Substitutions in a minibinder against a cyanobacterial DUF3143 protein

The target is a DUF3143 domain-containing protein from Cyanobacteriota, possibly a single domain of it: MPLLSPDAPLYNHTLPQIEQWLKDQGCQQDEAQPHCWHVQRPSWQAELSLDVEQITVRYIAASENRQDVQRSFKYSLSREDIEQAVFSGP

The starting minibinder has this sequence: SEVENMSEEEREEWAIALRILQFVYRVVKNGGRSFSEEELREAMALADILGSEELKRYLRAFREAVKRGEIGLRVFLRGVRALRKALRR

A model of the two together, with the target as the first chain:
């Protein structure tokens, strides 16, 4: 399924389009919780949640004292803005 | 961990909530084609077990959205919200 233009707001995407985008970024969907995803990169890992008002990202043990770092992004942002903000890491 | 100390009752409530969310998810993913009135009745009974009037209200609205062919991202996300509220009581 082709993705929408990267400058389209995320809320203009269908659920399958968002899911394909996440898969393309290397994310894996949680087996029991269909709104939850995780990603492992060489120097960081994160859990993503599709919430009603925003995507929430929790970077695991990402601070200097190994606490989680959490960020949230509104669906009104473009897919490319969210992509850059999330997948560049904590 | 406090998650690991979850009571048997709390674990059962989580399992019930996830069954409802998985039903909604399957229907949304297939554009309504997998919708079944029998499965909706089961989801309503599960919502009764959770004691959640908001979740029952959501499921009735979900049924109407399916009938109108108006199911997608927002319908799914509202389901996530309703289930989280049901578990918080």
């Amino acid at each position: 399924m082709p993705l929408l233009s990267p400058d389209a707001p995320l809320y203009n995407h269908t659920l399958p389009q968002i899911e394909q985008w996440l898969k393309d970024q290397g994310c894996q969907q949680d087996e029991a919780q269909p709104h939850c995803w995780h990603v492992q990169r060489p120097s960081w890992q994160a859990e993503l949640s599709l919430d009603v008002e925003q995507i929430t990202v929790r970077y695991i043990a990402a601070s200097e004292n190994r606490q989680d770092v959490q960020r949230s992004f509104k669906y009104s942002l473009s897919r490319e803005d969210i992509e850059q903000a999330v997948f560049s890491g904590p | 961990s406090e998650v690991e100390n979850m009571s048997e009752e709390e674990r059962e409530e989580w399992a019930i909530a996830l069954r409802i969310l998985q039903f909604v998810y399957r229907v949304v993913k297939n554009g309504g084609r997998s919708f079944s009135e029998e499965e909706l009745r089961e989801a309503m009974a599960l919502a009764d077990i959770l004691g959640s009037e908001e979740l029952k209200r959501y499921l009735r609205a979900f049924r109407e959205a399916v009938k109108r062919g108006e199911i997608g991202l927002r319908v799914f996300l509202r389901g996530v919200r309703a289930l989280r509220k049901a578990l918080r009581r």

All structures and binding outcomes here are computed predictions, and none comes from an experiment.

The first mutant carries Q22F and is predicted to bind worse than the starting design. Gln22, on the binder's first helix, makes a hydrogen bond to the backbone of target Ala32. Phenylalanine cannot make that bond, and the model no longer places the binder with confidence. A bulky nonpolar ring is probably a poor partner for the backbone of this target loop. The starting design remains the parent sequence.

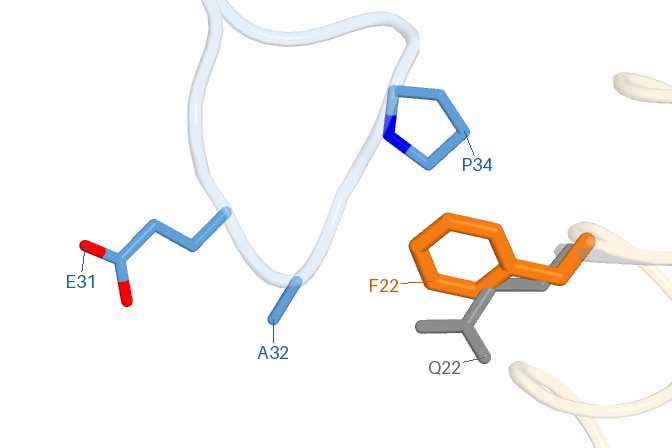
Q22F beside target Glu31, Ala32 and Pro34, with the old side chain in gray, the new one in orange and target residues in blue. Only one of the repeated predictions is pictured each time, with dashes for its possible hydrogen bonds; some don't hold up in repeat predictions, and the text doesn't count them.

With V28A and F76W together, computed binding goes down sharply. In the parent sequence, binder Val28 only grazes target Leu15, while Phe76, on the fourth helix, rests against the target's Leu15, Pro34 and His35. The mutant has no reliable bound arrangement to inspect. Phe76 has the larger share of the interface, so the bigger tryptophan ring is the likelier cause, but this pair cannot separate the two. Neither is kept.

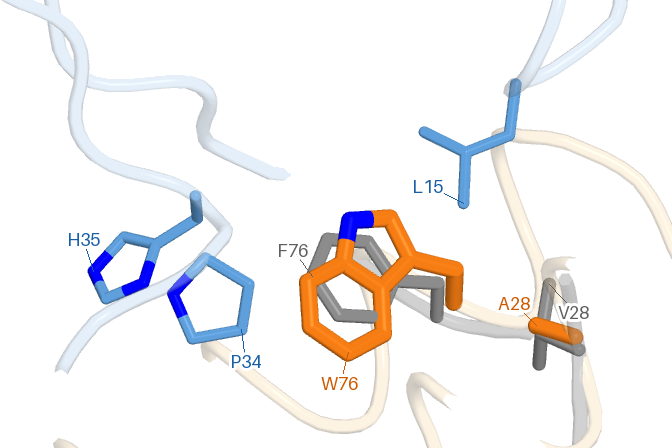
F76W and V28A, shown with target Leu15, Pro34 and His35.

The next mutant combines Q22N with L55Y and is much more likely to bind, by the model. Binder Asn22 keeps the hydrogen bond to the backbone of target Ala32 and also lies against target Pro34. Asparagine offers the same amide as glutamine on a shorter arm, which may let it sit more snugly beside the loop. Position 55, on the binder's third helix, has no lasting contact with the target as either leucine or tyrosine. The visible change is therefore at position 22, though Tyr55 could act through the binder's own fold, and the gain belongs to the pair. Both enter the parent sequence.

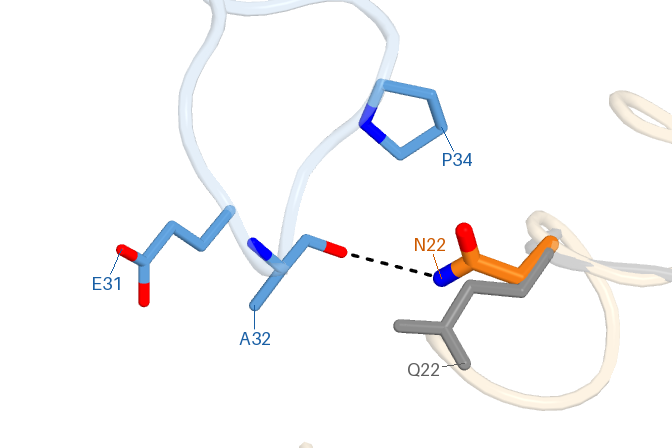
Q22N with target Glu31, Ala32 and Pro34.

W14Y, made alone, is predicted to be beneficial. Trp14 on the binder's first helix hardly reaches target Gln33, whereas Tyr14 both leans on that residue and forms a hydrogen bond with it. Tyrosine keeps an aromatic face and carries a hydroxyl at its tip, a plausible match for a glutamine side chain. Binder Leu77 loses its contact with target Asp51, apparently at a cost the gain can cover. Tyr14 is carried forward.

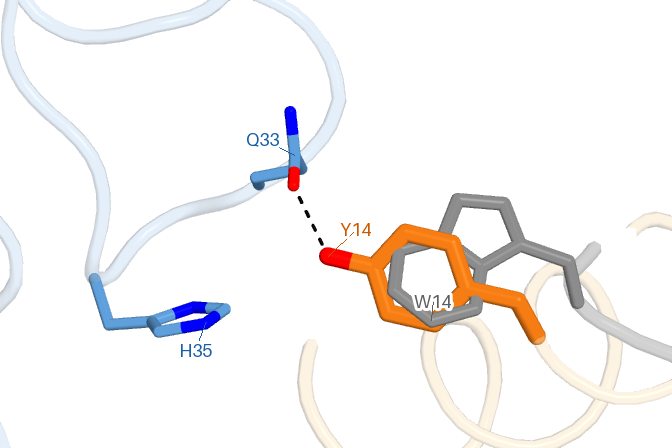
W14Y next to target Gln33 and His35.

Pairing L18R with V80M is predicted to be very harmful. In the parent sequence, binder Leu18 lies against target Gln33 and binder Val80 against target His35. Once both are replaced, the model cannot settle on a complex. Arginine brings a charge to a nonpolar contact and methionine is longer and more flexible than valine, so either could be responsible. The parent sequence stays as it is.

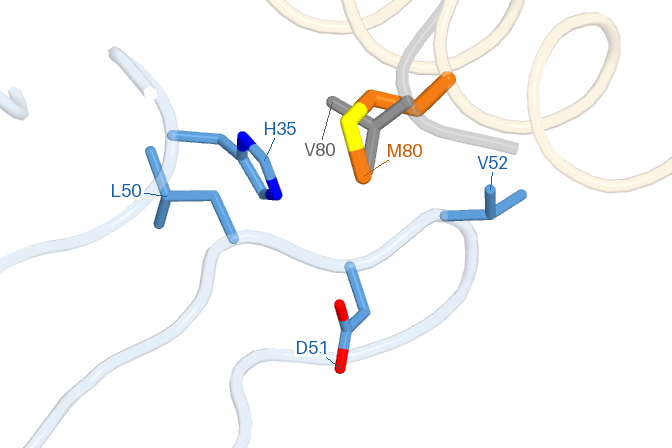
V80M among target His35, Leu50, Asp51 and Val52.

F76W now comes on its own, and the mutant is predicted to bind far worse. Binder Trp76 touches the same target residues as phenylalanine does: Leu15, Pro34 and His35. The contacts alone do not explain the drop, though the larger ring may fit the space less well. This substitution could have been enough to account for the earlier loss alongside V28A. Phe76 is retained.

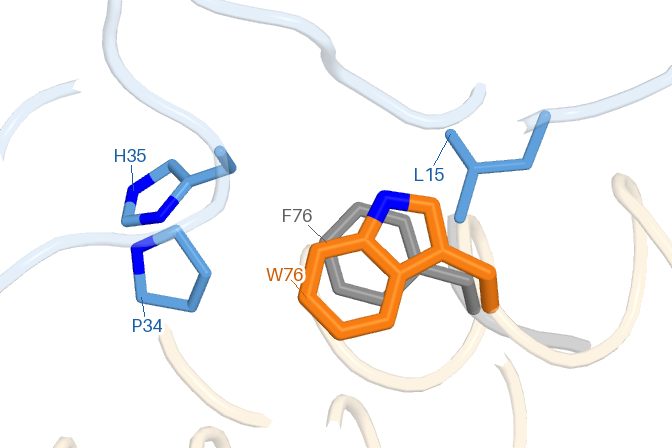
F76W against target Leu15, Pro34 and His35.

For S1Y with V80T, computed binding falls steeply. Ser1, at the binder's tip, just brushes target Arg58, and tyrosine there finds no stable partner. Binder Thr80 still meets target His35 and adds a hydrogen bond to the backbone of target Val52, but binder Leu77 loses its contact with that same valine. Threonine is close to valine in shape, so one reading is that its hydroxyl disturbs nonpolar packing worth more than the new bond. A contribution from Tyr1 cannot be excluded, and both are dropped.

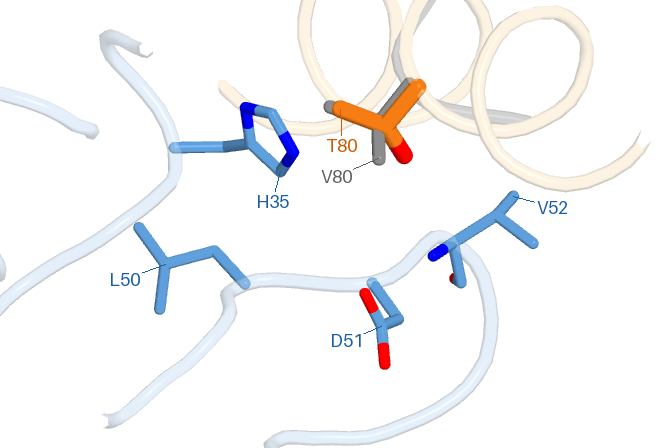
V80T with target His35, Leu50, Asp51 and Val52.

The single substitution F76H is predicted to be strongly deleterious. The binder's phenylalanine spans target Leu15, Pro34 and His35, and with histidine in its place the binder's position on the target becomes uncertain. Histidine is aromatic but smaller and more polar. Taken with the tryptophan result, this suggests that a ring is not sufficient, and that the site prefers the size and nonpolar surface of phenylalanine. The parent sequence is unchanged.

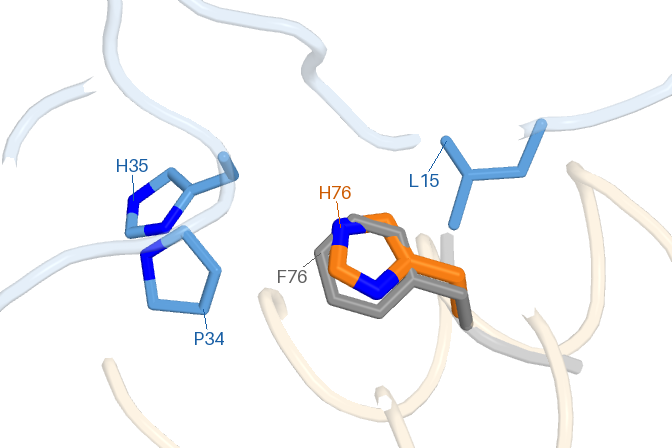
F76H near target Leu15, Pro34 and His35.

L73F makes the binder less likely to bind, by the model. Leu73, on the fourth helix, sits against target Leu15 and Ile18. Phenylalanine keeps both contacts and reaches target Tyr75, while binder Val28 now rests on target Leu15 and binder Arg74 on target Tyr11. These additions do not explain the decline. The rigid ring may suit the aliphatic patch less well than leucine, even though it touches more of the target. Leu73 stays.

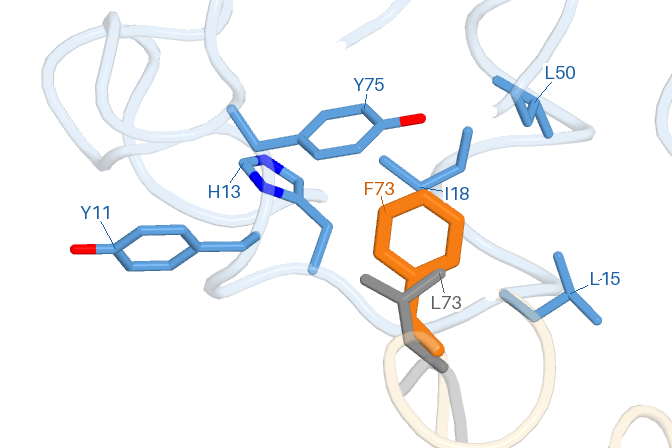
L73F surrounded by target Tyr11, His13, Leu15, Ile18, Leu50 and Tyr75.

The combination of V28L and V80L is predicted to be roughly neutral. Binder Leu28 makes a fuller contact with target Leu15 than valine does, and binder Leu80 extends beyond target His35 to Asp51 and Val52. The neighbors shift as well. Binder Tyr25 gains packing with target Gln29 and loses it with Glu19, and binder Leu21 comes away from target His35. Binder Leu73 trades target Leu15 for Tyr75 and forms a backbone-to-backbone hydrogen bond with target His13. The gains and losses seem to cancel, and the parent sequence keeps both valines.

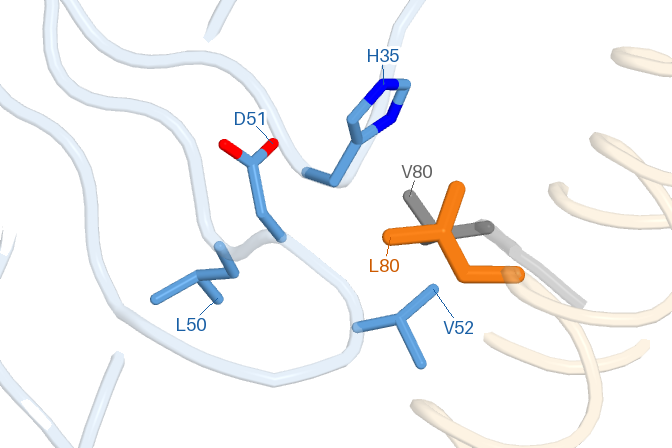
V80L alongside target His35, Leu50, Asp51 and Val52.

Computed binding goes up with R78H and R84K, both on the binder's fourth helix. Arg78 makes only glancing contact with target Val52, while His78 settles against it. Lys84 preserves the salt bridge that arginine makes with target Asp51 but gives up the hydrogen bond to target Ser49. The compact histidine ring may cover the valine better, and a positive charge appears sufficient opposite the aspartate. Which substitution supplies the gain is unresolved, and both join the parent sequence.

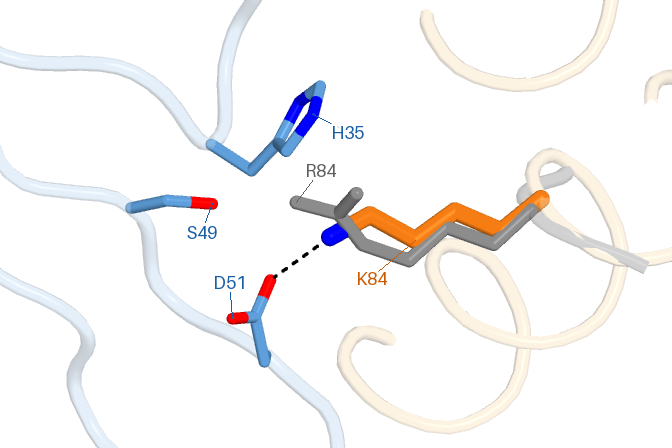
R84K with target His35, Ser49 and Asp51.

A mutant with F76N alone is far less likely to bind, by the model. Asparagine replaces the binder ring that covers target Leu15, Pro34 and His35 with a small polar amide, and no dependable complex emerges. This fits the inference from histidine and tryptophan that the site needs a nonpolar group of a particular size. Phe76 again remains.

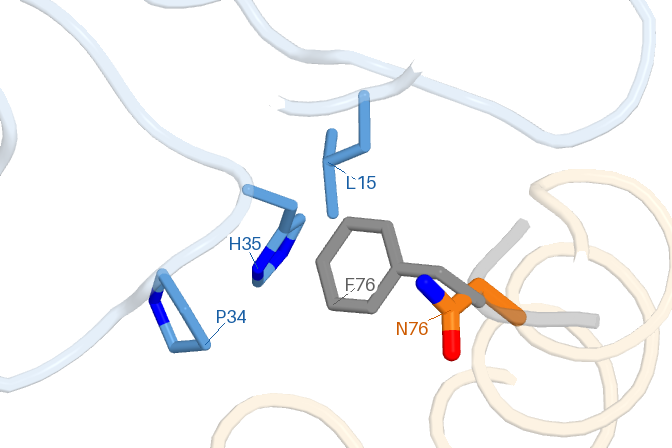
F76N with target Leu15, Pro34 and His35, the mutant being laid onto the earlier design's pose.

L73E together with V80L is predicted to bind much worse. In the current parent sequence, Leu73 contacts the target's Tyr11, Leu15 and Ile18, and Val80 contacts the target's His35. The model is unsure how the mutant would sit. Leu80 was tolerated earlier, though with Leu28 and in a different parent sequence, so suspicion falls mainly on Glu73. Burying a carboxylate against nonpolar side chains is usually costly. Neither substitution is kept.

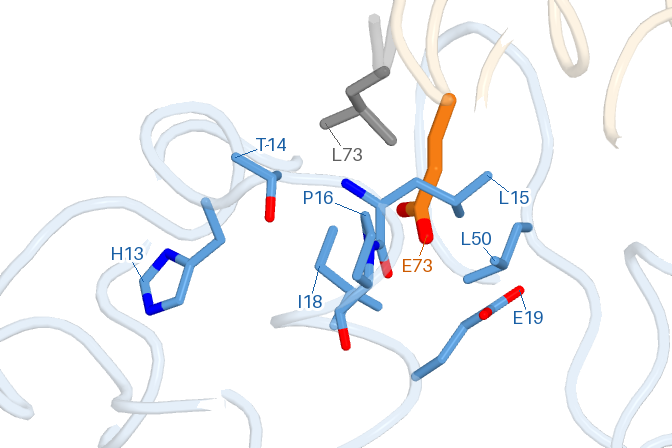
L73E with target His13, Thr14, Leu15, Pro16, Ile18, Glu19 and Leu50, the mutant being superimposed on the earlier design's pose.

The pair L18T and L73M is predicted to be highly deleterious. Binder Thr18 forms a hydrogen bond with target Gln33 in place of leucine's packing. Binder Met73 holds on to target Leu15 and Ile18 but loses Tyr11, and binder Leu77 regains target Asp51. The new contacts may be worth less than the nonpolar packing given up at the two positions, although the loss cannot be divided between them. Both leucines stay in the parent sequence.

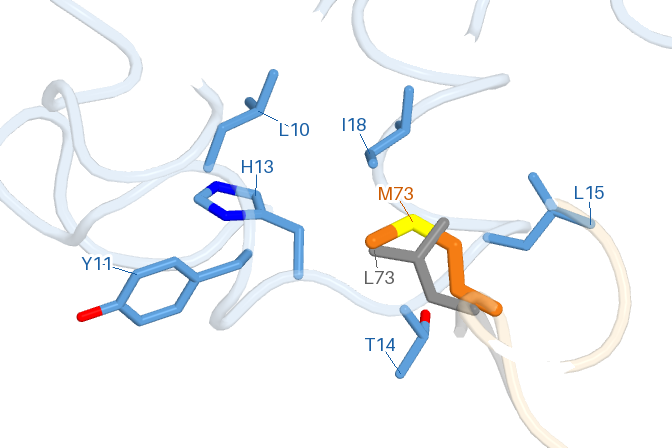
L73M among target Leu10, Tyr11, His13, Thr14, Leu15 and Ile18.

Combining N22T with F76H lowers computed binding greatly. The mutant alters both the binder amide that engages target Ala32 and Pro34 and the binder ring that lies on target Leu15, Pro34 and His35, and its placement is unreliable. F76H alone already caused a large predicted loss, so this result says little about threonine at position 22. The pair is discarded.

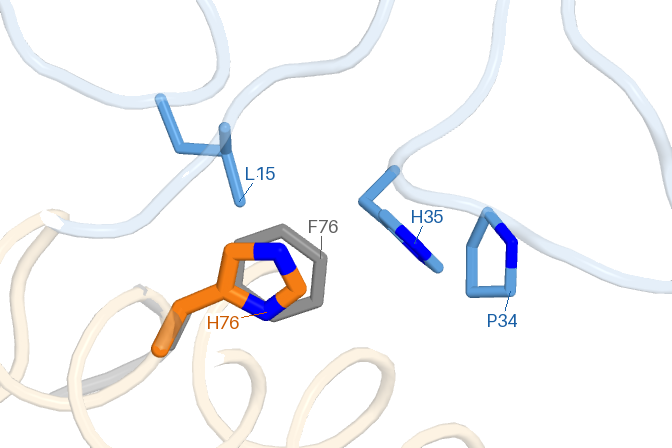
F76H shown with target Leu15, Pro34 and His35.

By itself, L77F is predicted to be very harmful. Binder Leu77 fits against target Leu50, Val52 and Tyr75. Phenylalanine keeps the last two but loses Leu50, despite being larger. A flat ring probably cannot follow this surface as a branched side chain does, echoing the milder result of L73F. Leu77 is retained.

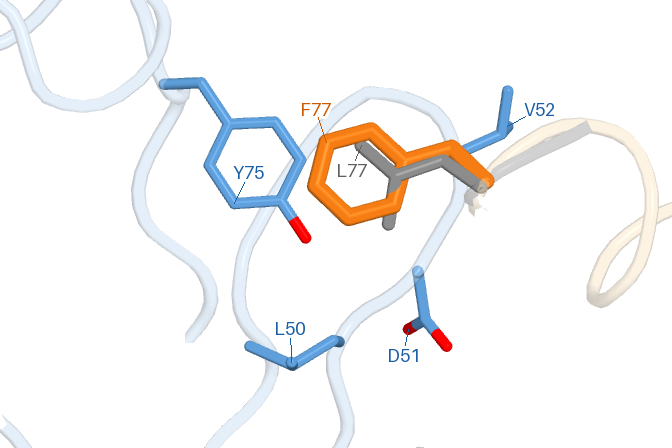
L77F beside target Leu50, Asp51, Val52 and Tyr75.

With V28I and V80A, the binder is predicted to bind far worse. Binder Val28 lies at the edge of target Leu15 and binder Val80 against target His35, and the mutant yields no trustworthy complex. Alanine may be too small to maintain the His35 contact, but the effect of isoleucine is not isolated. Both valines remain.

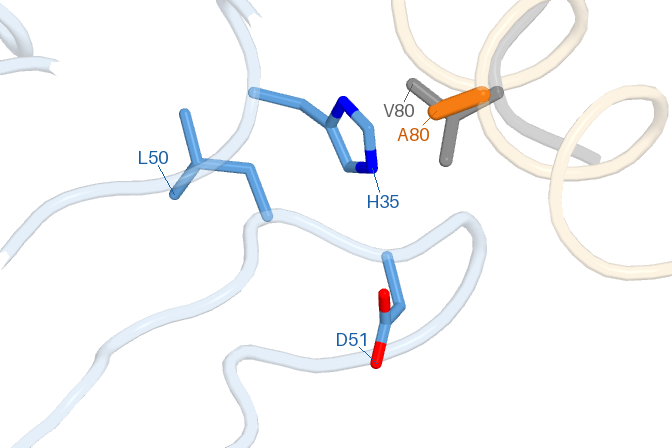
V80A with target His35, Leu50 and Asp51.

The best design is the resulting parent sequence, which carries W14Y, Q22N, L55Y, R78H and R84K. It is predicted to bind far better than the starting design, and its interface is modelled with confidence. Its sequence is: SEVENMSEEEREEYAIALRILNFVYRVVKNGGRSFSEEELREAMALADILGSEEYKRYLRAFREAVKRGEIGLRVFLHGVRALKKALRR

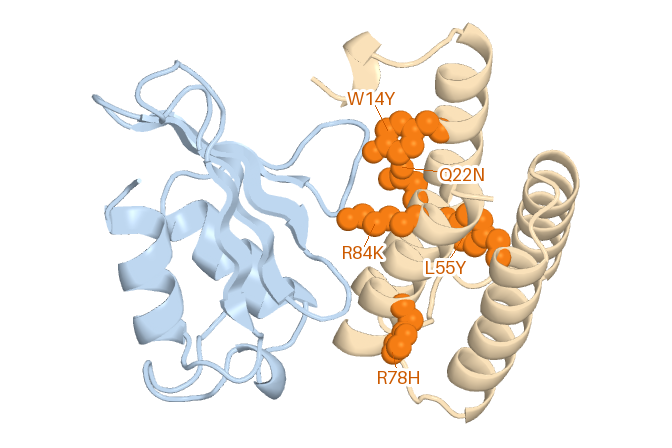
The whole final complex, with the target in pale blue, the binder in pale orange and side chains that differ from the start as orange spheres.

For this target, the predictions favor a closely fitted nonpolar center on the binder's fourth helix. Phe76 covers target Leu15, Pro34 and His35, with Leu73 on target Tyr11, Leu15 and Ile18, and Leu77 on target Leu50, Val52 and Tyr75. Position 80 does well with valine against target His35, and leucine is tolerated there in the company of Leu28. Around this center, binder His78 and Arg81 rest on target Val52, and a positive charge at position 84 pairs with target Asp51.

On the first helix, the predictions favor tyrosine at position 14 for target Gln33, and the best design has a short amide at position 22 for the backbone of target Ala32. Binder Leu18 lies on target Gln33, and Leu21 on target Pro34 and His35. Binder Tyr25 packs against target Leu15, Glu19 and Pro34 and makes hydrogen bonds to Glu19 and Gln29, while binder Lys29 forms a salt bridge with Glu19. Positions 21, 25, 29 and 81 are never varied, so their roles rest on the modelled contacts alone.

The predictions disfavor phenylalanine at binder positions 22, 73 and 77, and both larger and more polar replacements for Phe76. On the weaker evidence of paired substitutions, they also argue against polar or charged residues at 18 and 73, and against alanine, threonine or methionine at 80. An extra contact or hydrogen bond does not by itself raise computed binding, which appears to depend more on preserving the fit of the nonpolar center.